Study guide: an antibody against a fungal ribosomal protein/NADH dehydrogenase domain

The target is the ribosomal protein/NADH dehydrogenase domain-containing protein of the fungus Tieghemiomyces parasiticus, and the sequence shown may be one domain of it. The binder is an antibody Fv, with a heavy chain (HC) and a light chain (LC), each numbered sequentially from its first residue. All structures and outcomes here are computed predictions; no experiment backs them.

Target sequence: MSLPLRVQKVVKNLITGPGAVALPKRVAEIAVQFPKKGGNITAKQFAETIVPRLQFSNPQVHFSVGRLGTGWDEGINVVFDDATQANIPVGDGNLEEVYKNFTEAVAEGPAPST
Starting design: VH: DVQLQESGPSLVKPSQTLSLTCSVTGDFIFYNYWSWIRKFPGNRLEYMGYVGFFFMTYYNPSLKSRISITRDTSKNQYYLDLNSVTTEDTATYYCANLPRGYWGQGTLVTVSA VL: DIVLTQSPATLSVTPGNSVSLSCRASQSISARLHWYQQKSHESPRLLIKYAKLLESGIPSRFRGRGRGTRFRLSINSVETEDFGMYFCQQSYSQPYTFGGGTKLEIK

Predicted complex (target, then binder):
Amino acid sequence: MSLPLRVQKVVKNLITGPGAVALPKRVAEIAVQFPKKGGNITAKQFAETIVPRLQFSNPQVHFSVGRLGTGWDEGINVVFDDATQANIPVGDGNLEEVYKNFTEAVAEGPAPST
Amino acid sequence: DVQLQESGPSLVKPSQTLSLTCSVTGDFIFYNYWSWIRKFPGNRLEYMGYVGFFFMTYYNPSLKSRISITRDTSKNQYYLDLNSVTTEDTATYYCANLPRGYWGQGTLVTVSA
Amino acid sequence: DIVLTQSPATLSVTPGNSVSLSCRASQSISARLHWYQQKSHESPRLLIKYAKLLESGIPSRFRGRGRGTRFRLSINSVETEDFGMYFCQQSYSQPYTFGGGTKLEIK
């Protein structure tokens, strides 16, 4: 596939870096909510940099981005295949911390080994 | 409050291009996946495709090279173009954000000579 | 494409009675099945996400269950406002698909 250099750079950004990972199959939906005005920009950064990479690598996952008052808690909301949910608050954390907390929340975690 | 509203012609002649606009208020279309769905006479629903972040698009293979879904973030609108229509394309067309359950009211498009 | 088969095609019921609608998938879709109501001349209304999660503003008389290939929507004590078409929709894989619908009508 021979693409223009500008397009090649966009694709490389989608397949590398934080968010360019396969999520566990049990992850069904991710909804990012951030405030209408002011406040912490980390959720917006997550939506603009992490979400596109997750979308590219995980076409089976539903994504939505919205503002407070749309029925979701502020932060990163995850719905799993069994309809259980998790909320990763943004608080005053930076993008790296929020991403780390996100990855831990979606990981299946070490169940007792069997 | 997120609202979606379809607009465009209600009558299109065979072989022409059907072009529809979805205007979105209460949300930025830069984010999310924005879909077109159509409902045929007899209540059969068909998912046509979406436009999402960047160049991420999806088109139902049943529509292949006939369909194009594009957006204009400055107008907060996205568009459906369906080429080479026939009477079998007569349907009610909806714009929608499926993950959040928002749908437009629908617009009936009749393809007739 | 994943085929969703809804049954029955039509369900006649007297208000106050309870009903159950079926949706079967041609392959496992885990719990990625959603239920919509559509009344005449209205847009579809999302009732239930992920088989069992009731949307905000939807009456608790609606209940969904199922996983894998078999899903059901129950309506306890049907009210006159509940008559209309009900569709299931899967979001497991593209293209997303819809069931053929169940018409809920007054007996």

The site on the target combines a greasy helical surface (V7, V11, V51, P52, F56), strand residues around F34 and H62 to V65, and a polar edge with the acidic residues E29, D81 and D82. In the starting model, HC mostly covers the helices and the H62 to V65 strand, while LC covers A28, E29 and the D81 edge. The starting design is the first reference, and each design below is compared with the reference of its moment.

Problem: One design makes three swaps, HC P99R, LC R32N and LC S91P. In the reference, HC P99 (CDR-H3) and LC S91 (CDR-L3) both rest against the target's H62. LC R32 (CDR-L1) hydrogen-bonds to the backbone of K25, V27 and Q60, touches A28 and forms a salt bridge with D81. Does the design gain or lose?

Solution: It is predicted to bind far worse, so the reference stays. The model settles on no reliable placement for the new residues. Asparagine has no charge to pair with D81, which may contribute, but the three swaps are not separated.

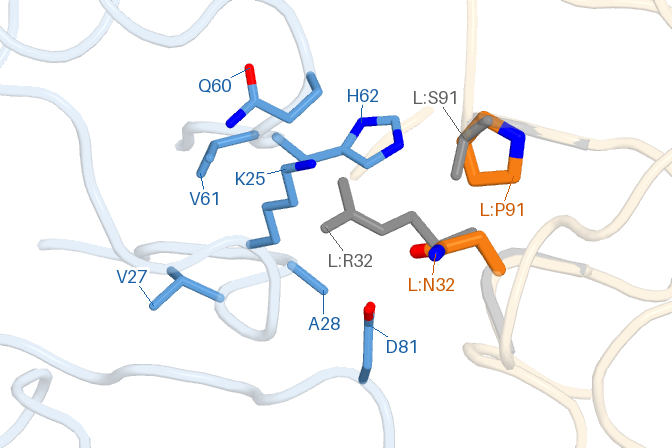
LC R32N and S91P laid onto the earlier design's pose, near target K25, A28, Q60, H62 and D81 (old side chains gray, new ones orange, target residues blue). Throughout, dashed lines are the polar contacts of just the one model drawn; the discussion ignores those that don't recur across predictions.

Problem: The next design combines HC Y33E, HC F53L and HC R100Q. Y33 (CDR-H1) hydrogen-bonds to the target's Q55 and lies against Q55 and F63. F53 (CDR-H2) covers V51, P52 and Q55, and R100 (CDR-H3) sits on S64. How does it compare?

Solution: It scores about level with the reference, which is kept. E33 now hydrogen-bonds to H62, L53 keeps only Q55, and Q100 makes only glancing contacts. LC S30 also loses a hydrogen bond to D81. The gain at H62 may offset the lost contacts, though this is only a guess.

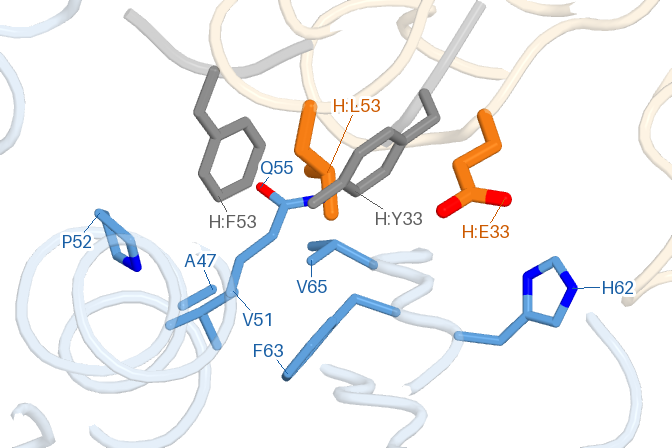
HC F53L and Y33E near target V51, P52, Q55, H62 and F63.

Problem: Here HC F54L and LC L53V come together, both in second CDR loops. F54 lies on the target's L14 and P52; LC L53 lies on A83. What does trimming both greasy side chains do?

Solution: The design underperforms in silico, and the reference stays. Neither new residue is placed reliably, so the contacts do not explain the loss, and neither swap can be singled out.

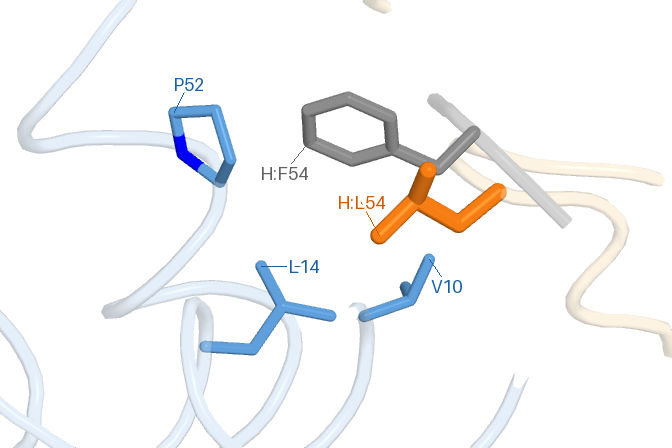
HC F54L near target V10, L14 and P52.

Problem: A single swap, LC A31Y, puts a large aromatic ring in CDR-L1. The old alanine only grazes the target's D81. Does the added bulk help or hurt?

Solution: The swap is predicted to impair binding, and the reference is unchanged. Y31 has no dependable modelled position. A likely reason is size: the space beside D81 may suit a small residue better than a bulky ring.

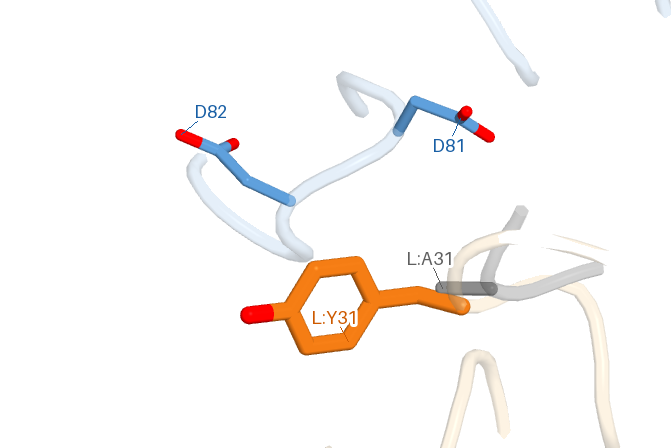
LC A31Y near target D81 and D82.

Problem: This design joins HC F54I, HC R100Q and LC Y96P. F54 touches the target's L14 and P52, R100 touches S64, and LC Y96 (CDR-L3) rests on H62. Where does it land?

Solution: Binding is predicted to stay about the same, so the reference holds. I54 reaches V11 and P52, while Q100 and P96 make no lasting contact. HC F30 gains L3, P4 and V7, and LC S30 loses its hydrogen bond to D81. The new greasy contacts may balance the losses.

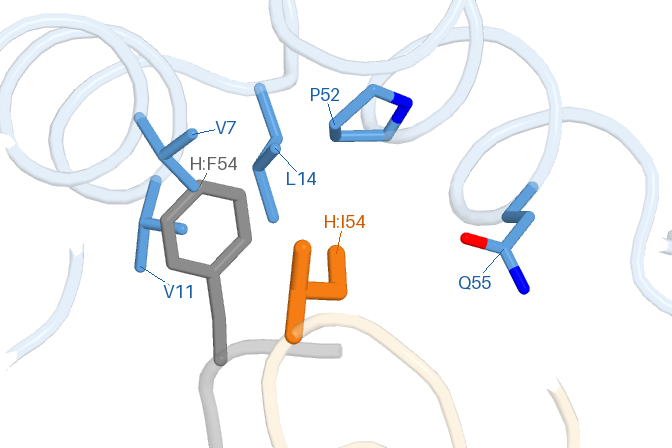
HC F54I near target V7, V11, L14, P52 and Q55.

Problem: Three swaps arrive at once: HC Y33F, HC F55H and LC R32Y. Y33 hydrogen-bonds to the target's Q55 and touches F63, F55 (CDR-H2) touches V10, and LC R32 holds D81 and the backbone of K25, V27 and Q60. What is the result?

Solution: The design comes out far behind in the prediction, and the reference stays. The model gives no trustworthy position for any of the three. Tyrosine cannot replace arginine's charge opposite D81, a plausible factor, but the swaps are not isolated.

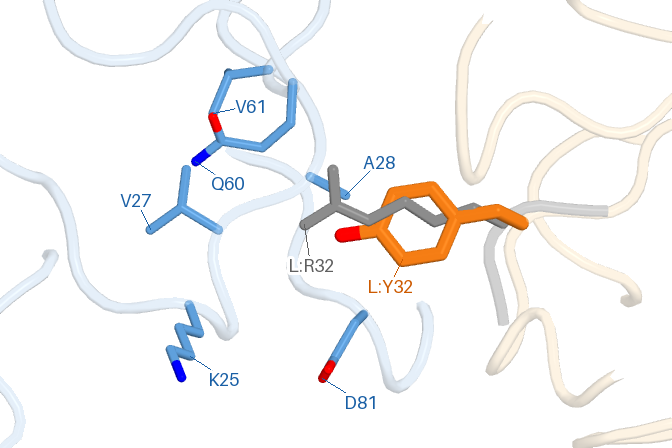
LC R32Y near target K25, V27, A28, Q60 and D81.

Problem: LC R32D is tried alone. It replaces the arginine that pairs with the target's D81 and hydrogen-bonds to the backbone of K25, V27 and Q60. What follows from this reversal of charge?

Solution: It scores far below the reference, which is kept. D32 finds no reliable pose. Here the loss belongs to one swap, and the likely reason is charge: an aspartate facing D81 should repel it.

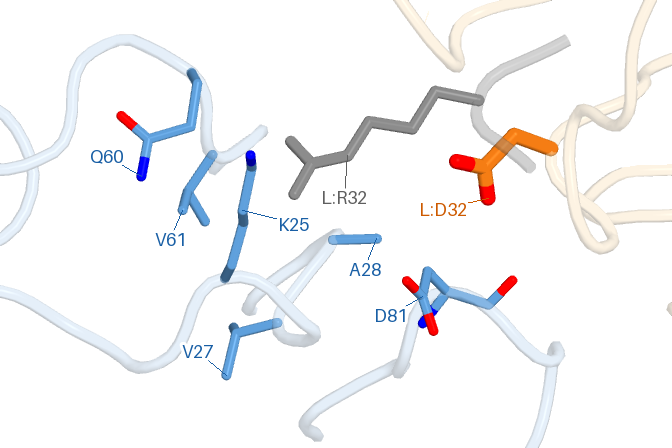
LC R32D near target K25, V27, A28, Q60 and D81.

Problem: LC R32H is paired with LC Y50M. R32 makes the contacts just described; Y50 (CDR-L2) hydrogen-bonds to the target's E29 and covers A28, E29 and V79. How does the pair fare?

Solution: It is predicted to bind far worse, leaving the reference in place. Neither new side chain is confidently placed. Histidine is a weaker partner for D81 than arginine, and methionine cannot share Y50's hydrogen bond to E29; either could matter.

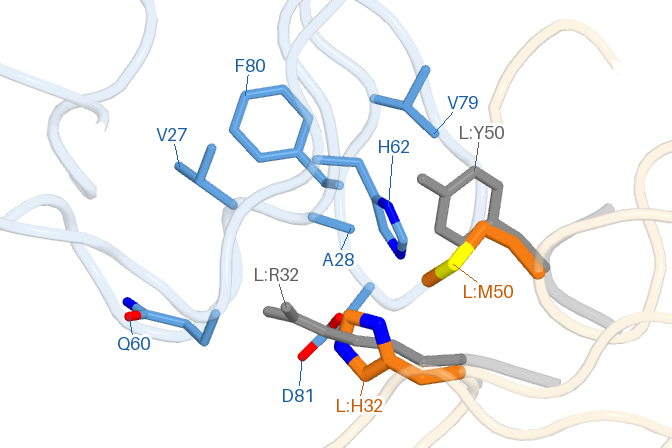
LC R32H and Y50M laid onto the earlier design's pose, near target V27, A28, Q60, V79 and D81.

Problem: The design now carries HC N32D, LC R32S and LC Y50F. HC N32 (CDR-H1) hydrogen-bonds to the backbone of the target's V65. LC R32 bridges to D81, and LC Y50 hydrogen-bonds to E29. Better or worse?

Solution: Far worse in the prediction, and the reference remains. No new residue has a dependable position. Serine is short and uncharged, so the pairing with D81 is probably lost, but the other two swaps may share the blame.

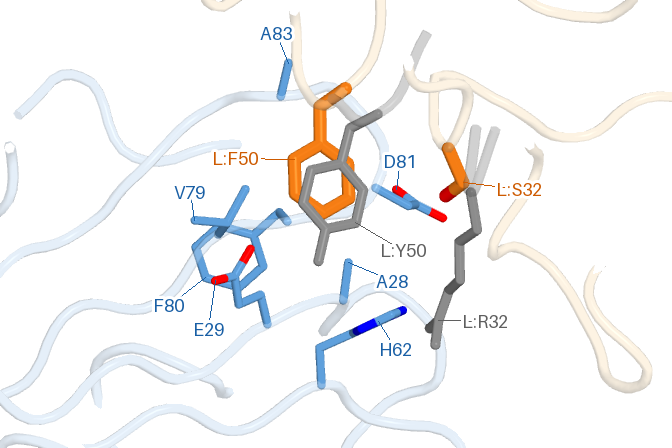
LC Y50F and R32S near target A28, E29, V79, D81 and A83.

Problem: LC R32H returns, this time with LC Y96M. R32 still holds the target's D81, and Y96 rests on H62. Does the new partner change the picture?

Solution: The design scores below the reference, which stays. Again the model places neither residue with confidence. A weakened charge pairing at D81 is a reasonable suspect; the part played by Y96M is unknown.

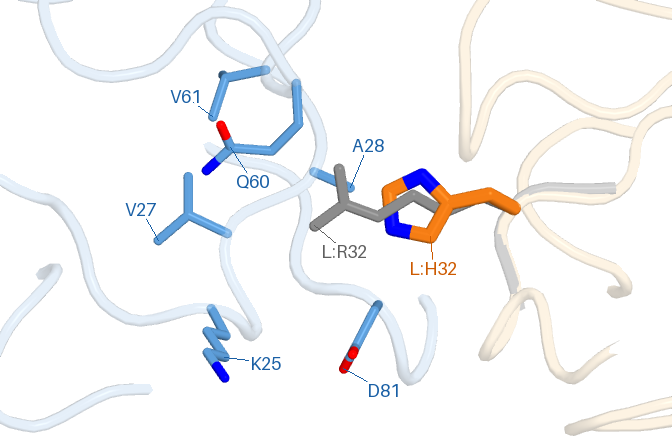
LC R32H near target K25, V27, A28, Q60 and D81.

Problem: LC S91V is a single swap in CDR-L3. The serine rests against the target's H62. What does a greasier side chain do there?

Solution: It is predicted to improve binding and becomes the new reference. V91 still rests on H62. Elsewhere, HC F55 reaches V7 and HC R100 hydrogen-bonds to Q33 and S64, while HC F54 loses P52 and LC S30 loses its hydrogen bond to D81. Valine's larger nonpolar surface may suit H62 better.

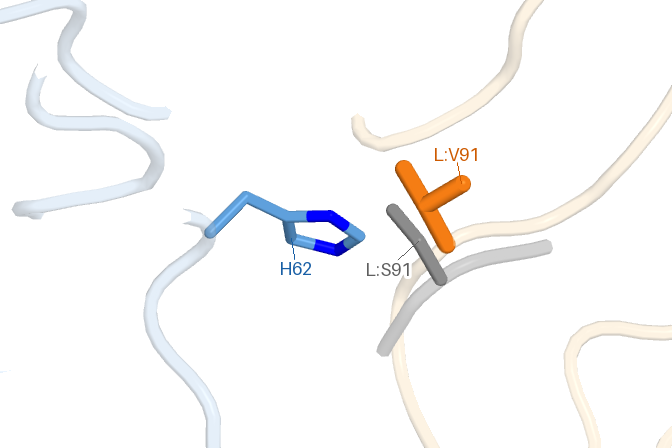
LC S91V near target H62.

Problem: HC Y33E and HC F54I are now combined. In this reference, Y33 touches the target's F63 and F54 touches V10. Do the two swaps help?

Solution: The design comes out ahead in the prediction and is carried forward. E33 only grazes Q55, V61 and H62, while I54 settles on V11 and P52. HC F30 gains L3 and V7, and HC M56 trades F56 for P59; HC F55 loses V7, and HC R100 loses Q33. Isoleucine's greasy side chain suits V11 and P52, but the pair shares the credit.

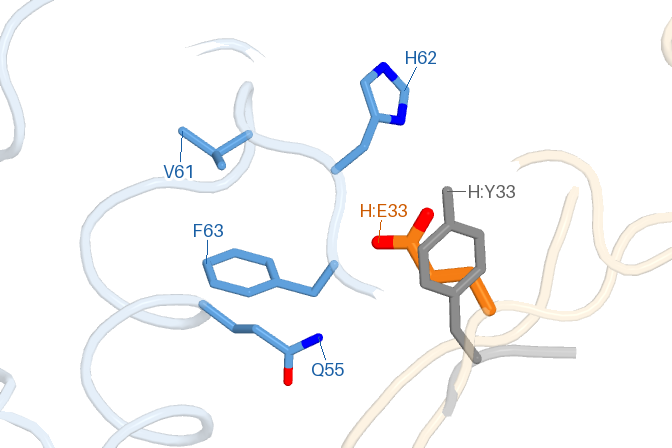
HC Y33E near target Q55, V61, H62 and F63.

Problem: Three swaps enter together: HC Y31W, LC S30K and LC K52R. Y31 (CDR-H1) hydrogen-bonds to the target's E48 and lies on E48 and V65. LC S30 (CDR-L1) touches D81, and LC K52 (CDR-L2) touches A83. What happens?

Solution: The design outperforms the reference in silico and replaces it. W31 keeps V65, and its backbone hydrogen-bonds to Q55. K30 stays against D81, and R52 keeps A83 while hydrogen-bonding to the backbone of D82. Positive charge near D81 and D82 is a plausible benefit, though no swap is tested alone.

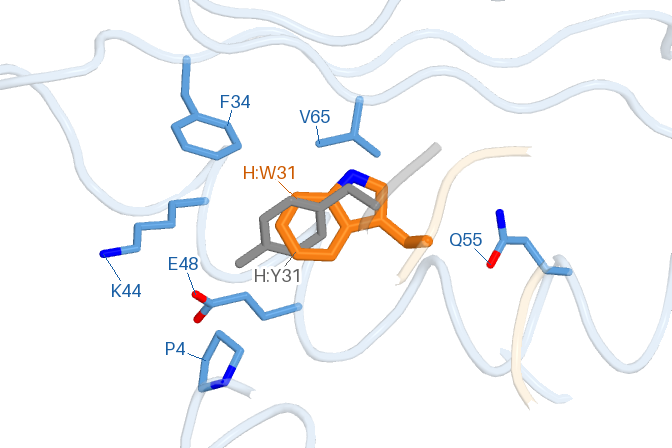
HC Y31W near target F34, E48, Q55 and V65.

Problem: HC F53L is paired with LC Q94L. F53 lies on the target's P52 and Q55; Q94 (CDR-L3) has no lasting contact. What does the model say?

Solution: The design is predicted to bind worse, and the reference stays. L53 keeps both of its partners, and L94 still touches nothing steadily. HC P99 gains H62 and LC L53 gains A83, but the backbone of LC V91 loses a hydrogen bond to H62. These contacts do not clearly explain the drop.

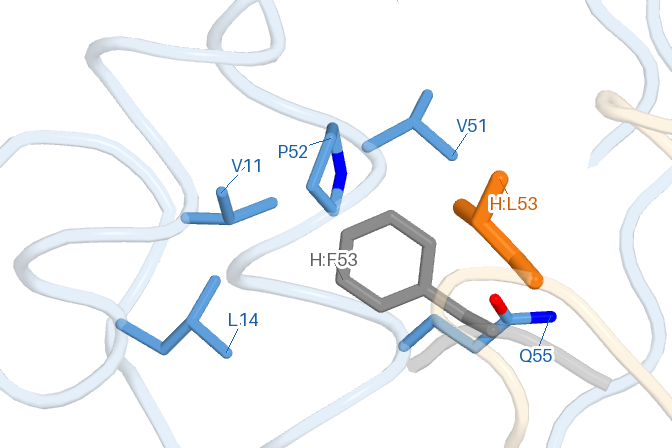
HC F53L near target V11, L14, V51, P52 and Q55.

Problem: HC G52N and HC M56Q both alter CDR-H2. G52 has no lasting contact, while M56 lies on the target's Q55 and P59. Do two polar side chains pay off here?

Solution: The design scores above the reference and takes its place. N52 and Q56 make only passing contacts, with Q55 and with Q55 and F56. Their neighbors shift: HC F53 adds V51, and HC I54 gives up V11 for Q55 and F56. LC V91 loses its backbone hydrogen bond to H62. Polar side chains may suit Q55, but the evidence is thin.

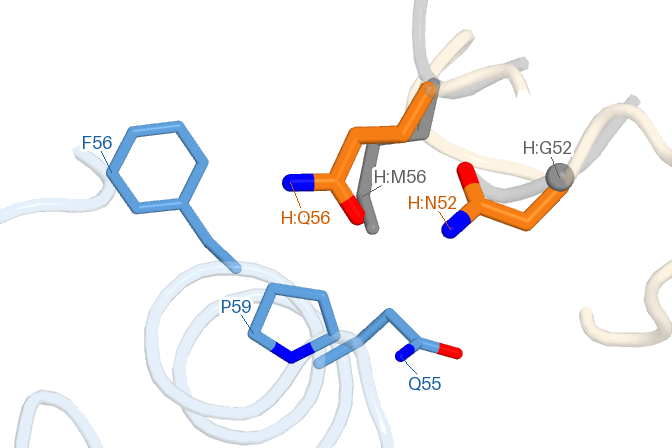
HC M56Q and G52N near target Q55, F56 and P59.

Problem: HC F53L appears once more, now with LC Y96L. F53 covers the target's V51, P52 and Q55, and Y96 rests on H62. Is there a change?

Solution: There is next to none in the prediction, so the reference stays. L53 keeps all three partners, but L96 loses H62. HC I54 gains L14, HC N32 loses S64, and HC R100 loses its hydrogen bonds to Q33 and S64. Leucine is also greasy, which may be why L53 holds its place.

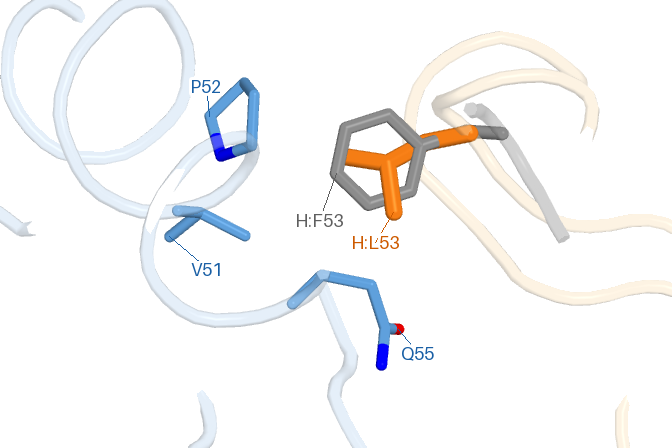
HC F53L near target V51, P52 and Q55.

The best design overall is the one that added HC G52N and M56Q. Relative to the start it carries HC Y31W, Y33E, G52N, F54I and M56Q, and LC S30K, K52R and S91V. It is predicted to bind far better than the starting design.

Final design: VH: DVQLQESGPSLVKPSQTLSLTCSVTGDFIFWNEWSWIRKFPGNRLEYMGYVNFIFQTYYNPSLKSRISITRDTSKNQYYLDLNSVTTEDTATYYCANLPRGYWGQGTLVTVSA VL: DIVLTQSPATLSVTPGNSVSLSCRASQSIKARLHWYQQKSHESPRLLIKYARLLESGIPSRFRGRGRGTRFRLSINSVETEDFGMYFCQQVYSQPYTFGGGTKLEIK

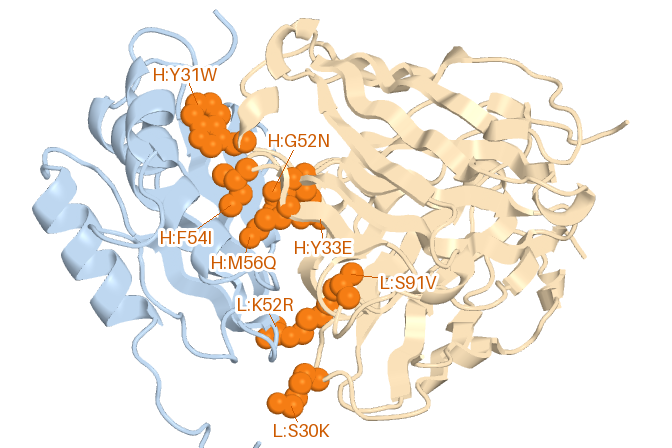
The whole final complex, target pale blue and binder pale orange, with the side chains that differ from the start as orange spheres.

What does this target want from a binder? The predictions most clearly favor arginine at LC 32, which pairs with the target's D81 and hydrogen-bonds to the backbone of K25. Every design that replaces it falls behind, including the one where it changes alone, so avoid an acidic residue there. Next to it, they favor a small residue at LC 31. Positive side chains at LC 30 and 52 suit the acidic D81 and D82 edge, though they were tested only together with HC Y31W. LC Y50 contacts E29 and is worth keeping, but it was never changed without R32.

At LC 91, valine is favored over serine on the evidence of a single swap. On the heavy chain, the helices call for greasy side chains at HC 53 and 54. Isoleucine does well at 54 in company, while leucine at 53 never improves a design. Tryptophan at HC 31 covers A47, E48 and V65 in the final model. HC R100 hydrogen-bonds to Q33, S64 and T70, yet designs with glutamine there score level, so its importance stays open. Glutamate at HC 33 and the polar pair at HC 52 and 56 belong to winning combinations, but make little lasting contact themselves.